# Shaping an antibody Fv against diadenosine tetraphosphate hydrolase

The surface this Fv covers on Pseudomonas diadenosine tetraphosphate hydrolase comprises an N-terminal strand, the loops at either end of it, and a neighboring helix. It offers exposed backbone, charged side chains and a largely hydrophobic patch. All structures and outcomes described here are a structural model's predictions, plausible but untested by experiment.

Target sequence: MGWELTVSVDSVIYPLSVVQRTAYALAQNLMIQIRQADNLIHLDAAPTLLAGGTGSVTSAQQARELILRSLNDFALRAQIQHETSGLRELLAAAALRGAGV

Starting design: VH: DVQLQESGPSLVKPSQTLSLTCSVTGDSFRRREWSWIRKFPGNRLEYMGYVDGNGDTFYNPSLKSRISITRDTSKNQYYLDLNSVTTEDTATYYCANFLLYYWGQGTLVTVSA VL: DIVLTQSPATLSVTPGNSVSLSCRASQSVGFFLHWYQQKSHESPRLLIKAASIRASGIPSRFSGSGSGTDFTLSINSVETEDFGMYFCQQFGQLPYTFGGGTKLEIK

The predicted pose of the binder on its target:
């Protein structure tokens, strides 16, 4: 009787790690199963079980909007982390040289 | 390979309903999302809306009460109905997947008395 | 709705030269922007997804850059097959919106 939703995304734009973070972040609101096929990742969503759940997402449209917003947020965060990863490696290398002094 | 083809009348009179069909081949996955887009004279493109694998829809607010997008999964066909058309609805109409990666060839619909 | 403004409206170029096409968004769209090519009597063809990723089968002379509100499509050494319309499209929020297009024509 409840709603069901599938959101499909390009795995190059939204890699599995981003999709997994999204699913974990929304676990109190939605039950999300992740499927990969070809260059797509599918998020199969349904309402969370009532035990301890919020129940605040009552329609597939609300769920889609929440999923898409969260996907974009985590995708942007992942890009920022990637753009700064070289600096972390440089700082770690500098620290190791200092310790060897 | 996914292939999409639009079909329907090329001429519609003002105040009537514009009805188009998108036939999809090469993809039998029932949970896919399909979109309609139109291109006006002068090259302005407008995203009209989609229907998802469960039959849920999004409609561009600019079209809200005039648009209906439906599907028949047994025929792998997707439908656009646009009510109460005017000459301003003259455009080339495309169906596409939700990601807008695969587009049909487009069909020109002229709204004229 | 997010408005995408493309400039110039028309760009005349001699084959072999390089060009840059601009797309500006009325508010930030992150990197959630696609570029399309459309030749006469054809459907749009995806060139660049997510600002900078070439779609499958797209020649390396096409590249995209930018994020937020300012985006650029670059074509190095334009070939005669490249003439036509170019559109940007944001997918950061619904409804998805398109730019007004840039016509690339032979000089």
């Amino acid at each position: 009787m409840g709603w069901e939703l599938t959101v499909s995304v390009d795995s190059v734009i939204y890699p599995l790690s981003v999709v997994q973070r999204t699913a974990y972040a929304l676990a109190q609101n939605l039950m999300i199963q992740i499927r990969q096929a070809d260059n797509l990742i599918h998020l199969d969503a349904a309402p969370t079980l009532l035990a301890g759940g919020t129940g605040s997402v009552t329609s597939a449209q609300q769920a889609r909007e929440l999923i898409l917003r969260s996907l974009n947020d985590f995708a942007l965060r992942a890009q920022i982390q990637h753009e700064t990863s070289g600096l972390r490696e440089l700082l770690a290398a500098a620290a190791l040289r200092g310790a060897g002094v | 390979d996914v292939q999409l083809q639009e079909s329907g009348p090329s001429l519609v009179k003002p105040s009537q309903t514009l009805s188009l069909t998108c036939s999809v081949t090469g993809d039998s996955f029932r949970r896919r999302e399909w979109s309609w887009i139109r291109k006006f004279p002068g090259n302005r493109l407008e995203y009209m809306g989609y229907v998802d694998g469960n039959g849920d829809t999004f409609y561009n607010p600019s079209l809200k009460s005039r648009i209906s997008i439906t599907r028949d999964t047994s025929k792998n066909q997707y439908y656009l109905d646009l009510n109460s058309v005017t000459t301003e609805d003259t455009a080339t109409y495309y169906c596409a997947n939700f990601l807008l990666y695969y587009w049909g060839q487009g069909t020109l619909v002229t709204v004229s008395a | 709705d997010i408005v995408l403004t493309q400039s110039p409206a028309t760009l005349s170029v001699t084959p072999g030269n390089s060009v840059s096409l601009s797309c500006r968004a009325s508010q930030s769209v992150g990197f959630f922007l696609h570029w399309y090519q459309q030749k006469s009597h054809e459907s749009p063809r995806l060139l660049i997804k997510a600002a900078s990723i070439r779609a499958s089968g797209i020649p390396s002379r096409f590249s995209g850059s930018g994020s937020g509100t300012d985006f650029t499509l670059s074509i190095n050494s334009v070939e005669t097959e490249d003439f036509g319309m170019y559109f940007c499209q944001q997918f950061g929020q619904l409804p998805y919106t398109f730019g007004g297009g840039t016509k690339l024509e032979i000089k």

Numbering is sequential along each chain. Binder residues carry VH or VL, and unprefixed residues belong to the target.

At the outset, VH Glu33, VH Tyr50 and VH Asp52 converge on Arg64 in the helix, while VH Tyr101 and VL Lys49 hold Asp10 on the strand. VL aromatics cover the patch around Ile13, Tyr14, Ala75 and Leu76.

## 1. VH F29Y, VH N54Q and VL F32T

VH Phe29 has no lasting target contact, VH Asn54 hydrogen-bonds to the Glu4 backbone, and VL Phe32 lies against Tyr14, Asn72, Ala75 and Leu76. Modeling suggests that, with these changes, the binder loses much of its affinity.

VH Tyr29 reaches Arg35 and His42, but VH Gln54 rests on Glu4 without the hydrogen bond, and VL Thr32 only grazes Tyr14 and Asn72. Losing the VL ring is a plausible cause, though the changes cannot be separated.

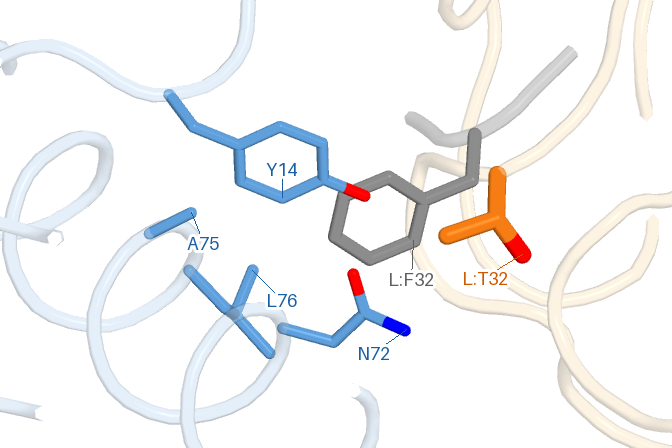
VL F32T, with the old side chain gray, the new one orange, and target Tyr14, Asn72, Ala75 and Leu76 blue. In every panel, a dashed line is a polar contact in that particular model; the text goes by what most predictions agree on, which may be fewer bonds.

## 2. VH N54G, VH Y101D and VL F32Y

VH Asn54 bonds to the Glu4 backbone, VH Tyr101 leans on and hydrogen-bonds to Asp10, and VL Phe32 covers the hydrophobic patch. I'd call this combination a heavy loser for predicted binding.

The variant cannot be placed reliably on the target, so there are no contacts to read. One suspect is repulsion between VH Asp101 and Asp10.

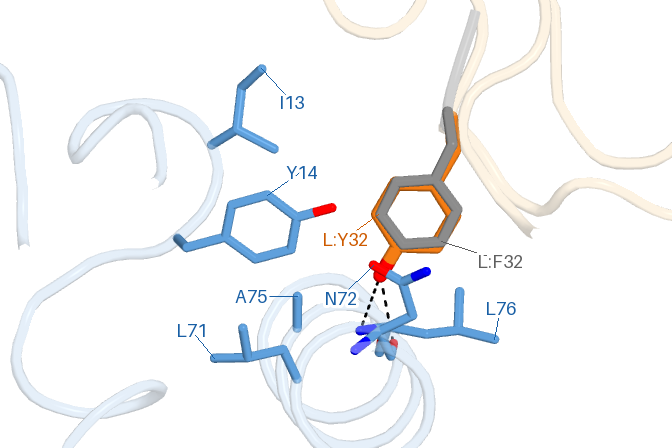
VL F32Y among target Tyr14, Asn72, Ala75 and Leu76.

## 3. VH D56W

VH Asp56, in CDR-H2, just brushes Glu4 and Ala60. The D56W variant is predicted to bind better and becomes the current lead.

The indole lies against Trp3, Leu5 and Ala60, and the residue hydrogen-bonds to the Glu4 backbone. VH Glu33 also gains hydrogen bonds to Ser8. These contacts probably help, as may removing an acid near Glu4.

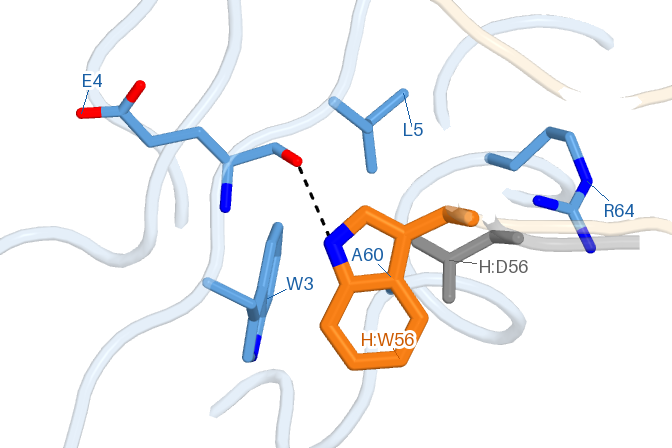
VH D56W beside target Trp3, Glu4, Leu5 and Ala60.

## 4. VH R31S, VH W56N and VH F98N

VH Arg31, originally paired with Asp44, now sits near the like-charged Arg35. VH Trp56 covers Trp3, Leu5 and Ala60, and VH Phe98 skims Ser8. What happens to predicted binding is that it goes up, and all three changes carry forward.

VH Asn56 keeps the Glu4 backbone bond and the Ala60 contact, and VH Asn54 gains a bond to the Thr6 backbone. VH Ser31 and VH Asn98 hardly meet the target. Relief of charge repulsion may contribute, and the indole appears dispensable.

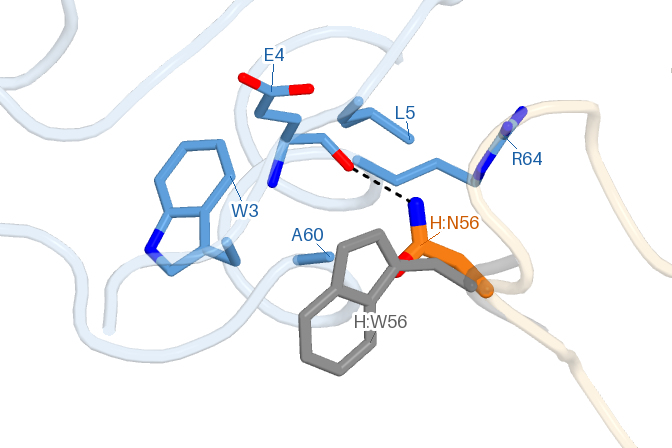
VH W56N beside target Trp3, Glu4, Leu5 and Ala60.

## 5. VH E33R and VL G92R

VH Glu33 forms a salt bridge with Arg64, and the VL Gly92 backbone hydrogen-bonds to Asn72. Modeling suggests that, with both arginines, affinity falls sharply.

No dependable binding arrangement emerges. Reversing a charge next to Arg64 is the natural suspect, although added bulk in CDR-L3 could also matter.

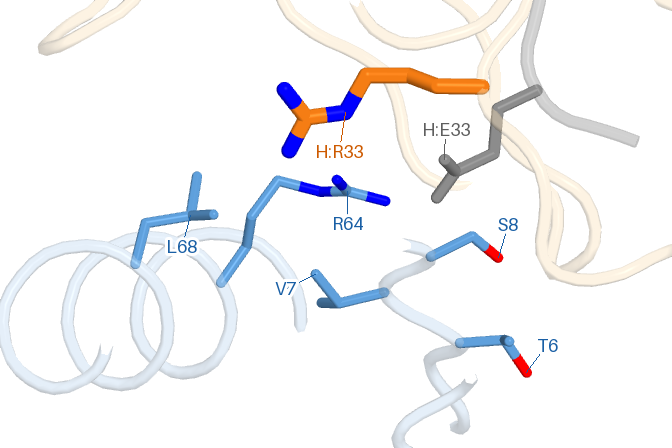
VH E33R laid onto the current lead's pose, near target Thr6, Val7, Ser8, Arg64 and Leu68.

## 6. VH F58Y and VL F32I

VH Phe58 scarcely reaches Gln61, whereas VL Phe32 spans Tyr14 and the helix. I'd call this pair a loser for modeled binding.

VH Tyr58 settles against Gln61, but VL Ile32 keeps only Asn72. I infer that hydrophobicity alone is insufficient here, and that bridging loop and helix takes a broad, flat ring.

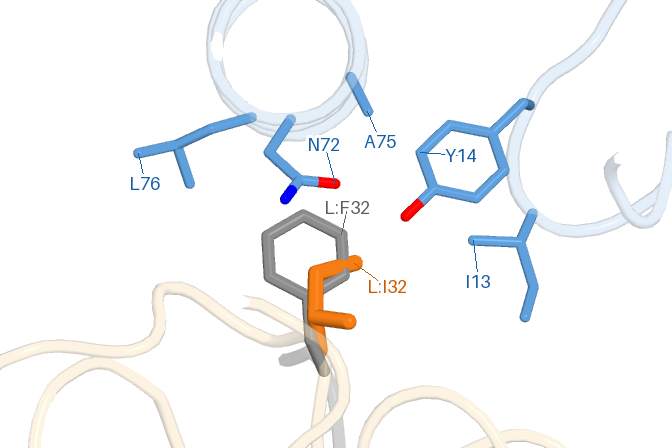
VL F32I among target Ile13, Tyr14, Asn72, Ala75 and Leu76.

## 7. VH R30S and VH R32F

In CDR-H1, VH Arg30 grazes Ala37 and VH Arg32 has no consistent partner. The variant is predicted to bind about as well, and the current lead stands.

VH Ser30 and VH Phe32 merely brush Leu40 and Arg35, respectively, so both positions look peripheral. The salt bridge from VH Asp52 to Arg64 disappears without evident net cost.

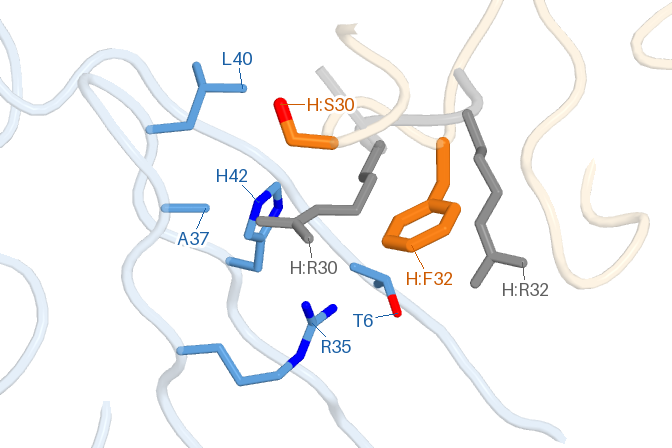
VH R30S and VH R32F near target Arg35, Ala37 and Leu40.

## 8. VL A50R

VL Ala50, in CDR-L2, rests on Ile13. What happens to computed binding with A50R is that it goes down.

The arginine keeps Ile13 and hydrogen-bonds to Gln79, but VL Phe31 loses Ala75. The long, charged side chain probably disturbs the hydrophobic packing more than its new bond repays.

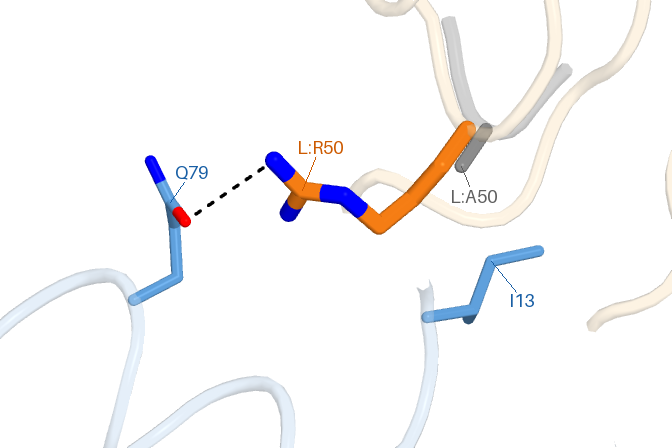
VL A50R with target Ile13 and Gln79.

## 9. VH R30F, VH D52G and VH N56F

VH Arg30 skims Ala37, VH Asp52 pairs with Arg64, and VH Asn56 bonds to the Glu4 backbone while touching Ala60. Modeling suggests that the binder loses a great deal of affinity.

Neither VH Phe30 nor VH Gly52 holds a contact. VH Phe56 lies against Leu5, Ala60 and Arg64 but lacks the backbone bond. That loss, or a loop loosened by glycine, may be responsible. The missing salt bridge alone is less persuasive, since variant 7 tolerates its absence.

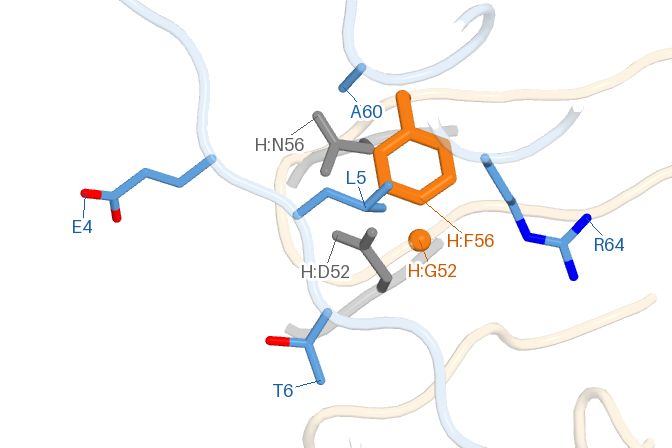
VH N56F and VH D52G with target Glu4, Leu5, Thr6, Ala60 and Arg64.

## 10. VH Y50D and VL G92N

VH Tyr50 leans on and hydrogen-bonds to Arg64, and VL Gly92 meets Asn72 through its backbone. I'd call this pair a winner for predicted binding, and both changes join the current lead.

VH Asp50 takes over the Arg64 salt bridge from VH Glu33 and VH Asp52. VH Glu33 now lies along Thr6 and Val7 and bonds to the Ser8 backbone, while VL Asn92 preserves the Asn72 bond. A well-placed acid may free its neighbors to engage the strand, though neither change is tested alone here.

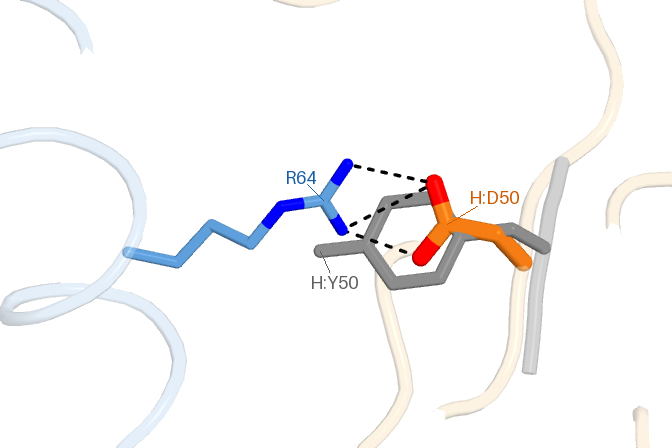
VH Y50D with target Arg64.

## 11. VL F31Y

VL Phe31, in CDR-L1, covers Ala75, Leu76 and Gln79. The F31Y variant is expected to bind about as well and is not kept.

Tyrosine preserves that packing and adds a hydrogen bond to the Ala75 backbone, which perhaps only repays the cost of stripping water from the hydroxyl.

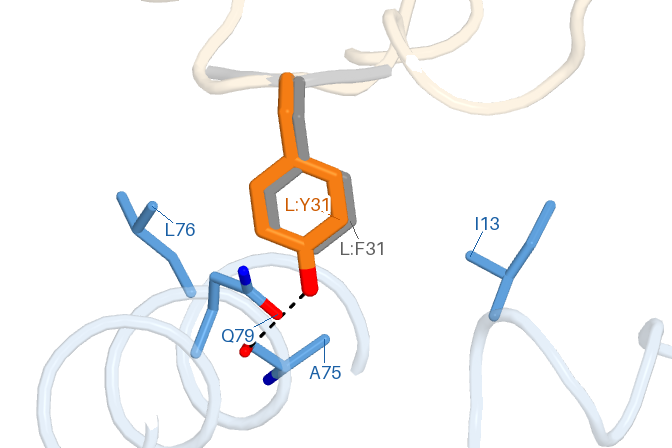
VL F31Y beside target Ala75, Leu76 and Gln79.

## 12. VL G30R

VL Gly30, in CDR-L1, makes glancing contact with Leu76. With G30R, predicted binding stays put, as does the current lead.

The arginine lies along Asn72 and Leu76 and forms a salt bridge with Asp73. VL Tyr96 gains a bond to Arg64, but VL Phe32 loses Leu76, so gains and losses may cancel.

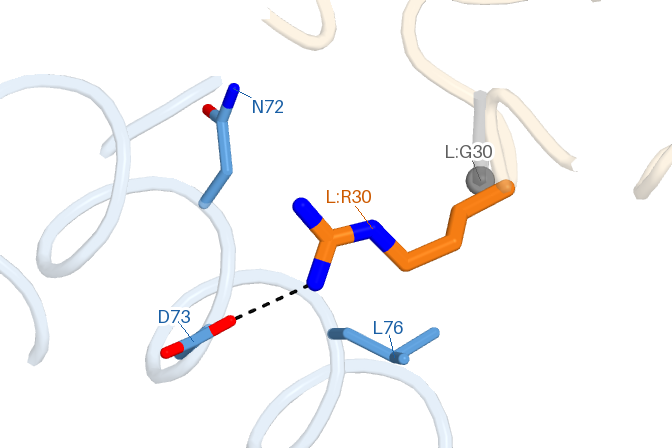
VL G30R with target Asn72, Asp73 and Leu76.

## 13. VL G30D, VL N92D and VL L94M

VL Gly30 grazes Leu76, the VL Asn92 backbone bonds to Asn72, and VL Leu94 rests against Arg64. Modeling suggests that the binder retains its affinity, and the changes are not adopted.

VL Asp30 contacts Leu76 as VL Phe32 releases it, VL Asp92 keeps the backbone bond, and VL Met94 only brushes Arg64 and Leu68. These positions seem fairly tolerant.

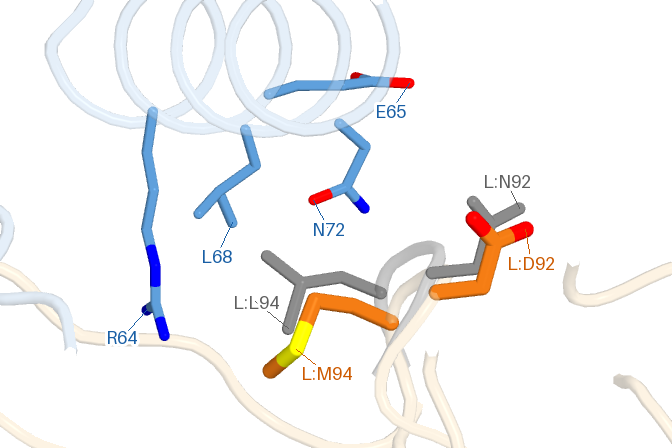
VL L94M and VL N92D near target Arg64, Glu65, Leu68 and Asn72.

## 14. VL N92V

VL Asn92, in CDR-L3, reaches Asn72 through its main chain. I'd call N92V neutral for predicted binding, so asparagine stays.

Valine makes the same bond. The asparagine side chain thus seems to add little, which points toward VH Y50D in variant 10, although simply replacing glycine could also have helped.

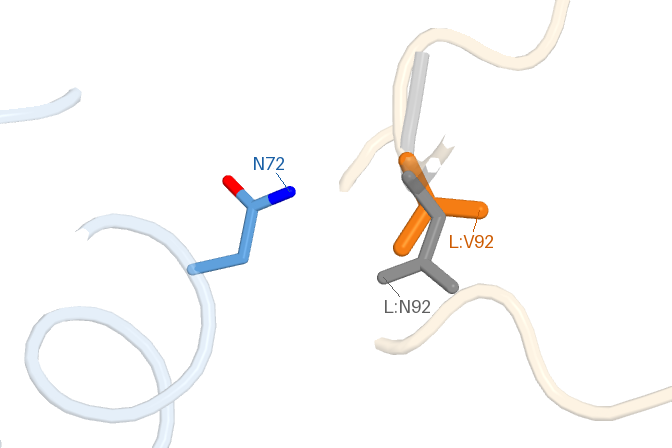
VL N92V with target Asn72.

## 15. VH N56S

VH Asn56 bonds to the Glu4 backbone and touches Leu5 and Ala60. The N56S variant is predicted to bind about as well and is not carried forward.

Serine keeps the bond and Leu5 while giving up Ala60, and VH Asn54 trades its Glu4 bond for one to Thr6. Tryptophan, asparagine and serine at VH 56 all bond to Glu4, whereas aspartate and phenylalanine do not, suggesting that this bond matters more than size.

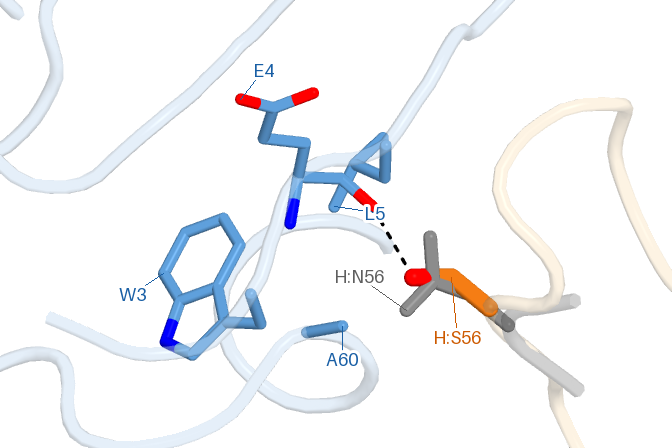
VH N56S beside target Trp3, Glu4, Leu5 and Ala60.

## The resulting design and what the target favors

The best design is variant 10, predicted to bind far better than the start, with a confidently modeled interface. Relative to the start, it carries VH R31S, VH Y50D, VH D56N, VH F98N and VL G92N.

Final sequence: VH: DVQLQESGPSLVKPSQTLSLTCSVTGDSFRSREWSWIRKFPGNRLEYMGDVDGNGNTFYNPSLKSRISITRDTSKNQYYLDLNSVTTEDTATYYCANNLLYYWGQGTLVTVSA VL: DIVLTQSPATLSVTPGNSVSLSCRASQSVGFFLHWYQQKSHESPRLLIKAASIRASGIPSRFSGSGSGTDFTLSINSVETEDFGMYFCQQFNQLPYTFGGGTKLEIK

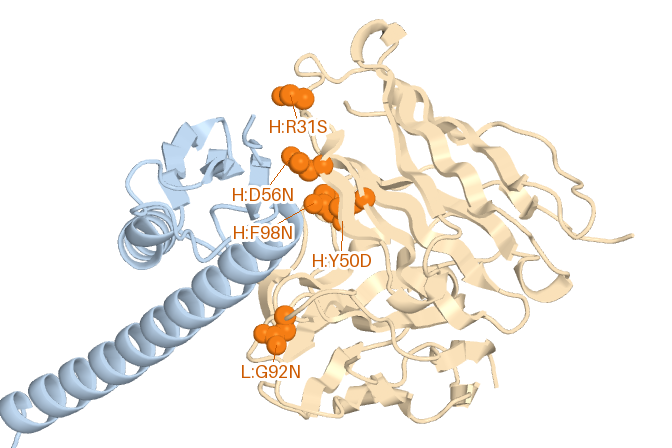
The final complex, with the target pale blue, the binder pale orange, and side chains that differ from the start as orange spheres.

The predictions favor a largely polar VH surface. An aspartate at VH 50 pairs with Arg64, while hydrogen-bonding residues at VH 33, 52, 54 and 56 follow the target backbone from Glu4 to Ser8. VH Tyr101 and VL Lys49 hold Asp10.

On the hydrophobic patch, they favor phenylalanine at VL 32, phenylalanine or tyrosine at VL 31, and a small residue at VL 50, alongside the unvaried VL Phe91. VL 30 and VL 92 accept several side chains, and extra contacts around CDR-L1 bring no clear predicted gain.

The models argue against arginine at VL 50. With less certainty, because those changes come in combinations, they also argue against placing like charges beside Arg64, Asp10 or Arg35, giving up the Glu4 backbone bond at VH 56, and removing the ring at VL 32.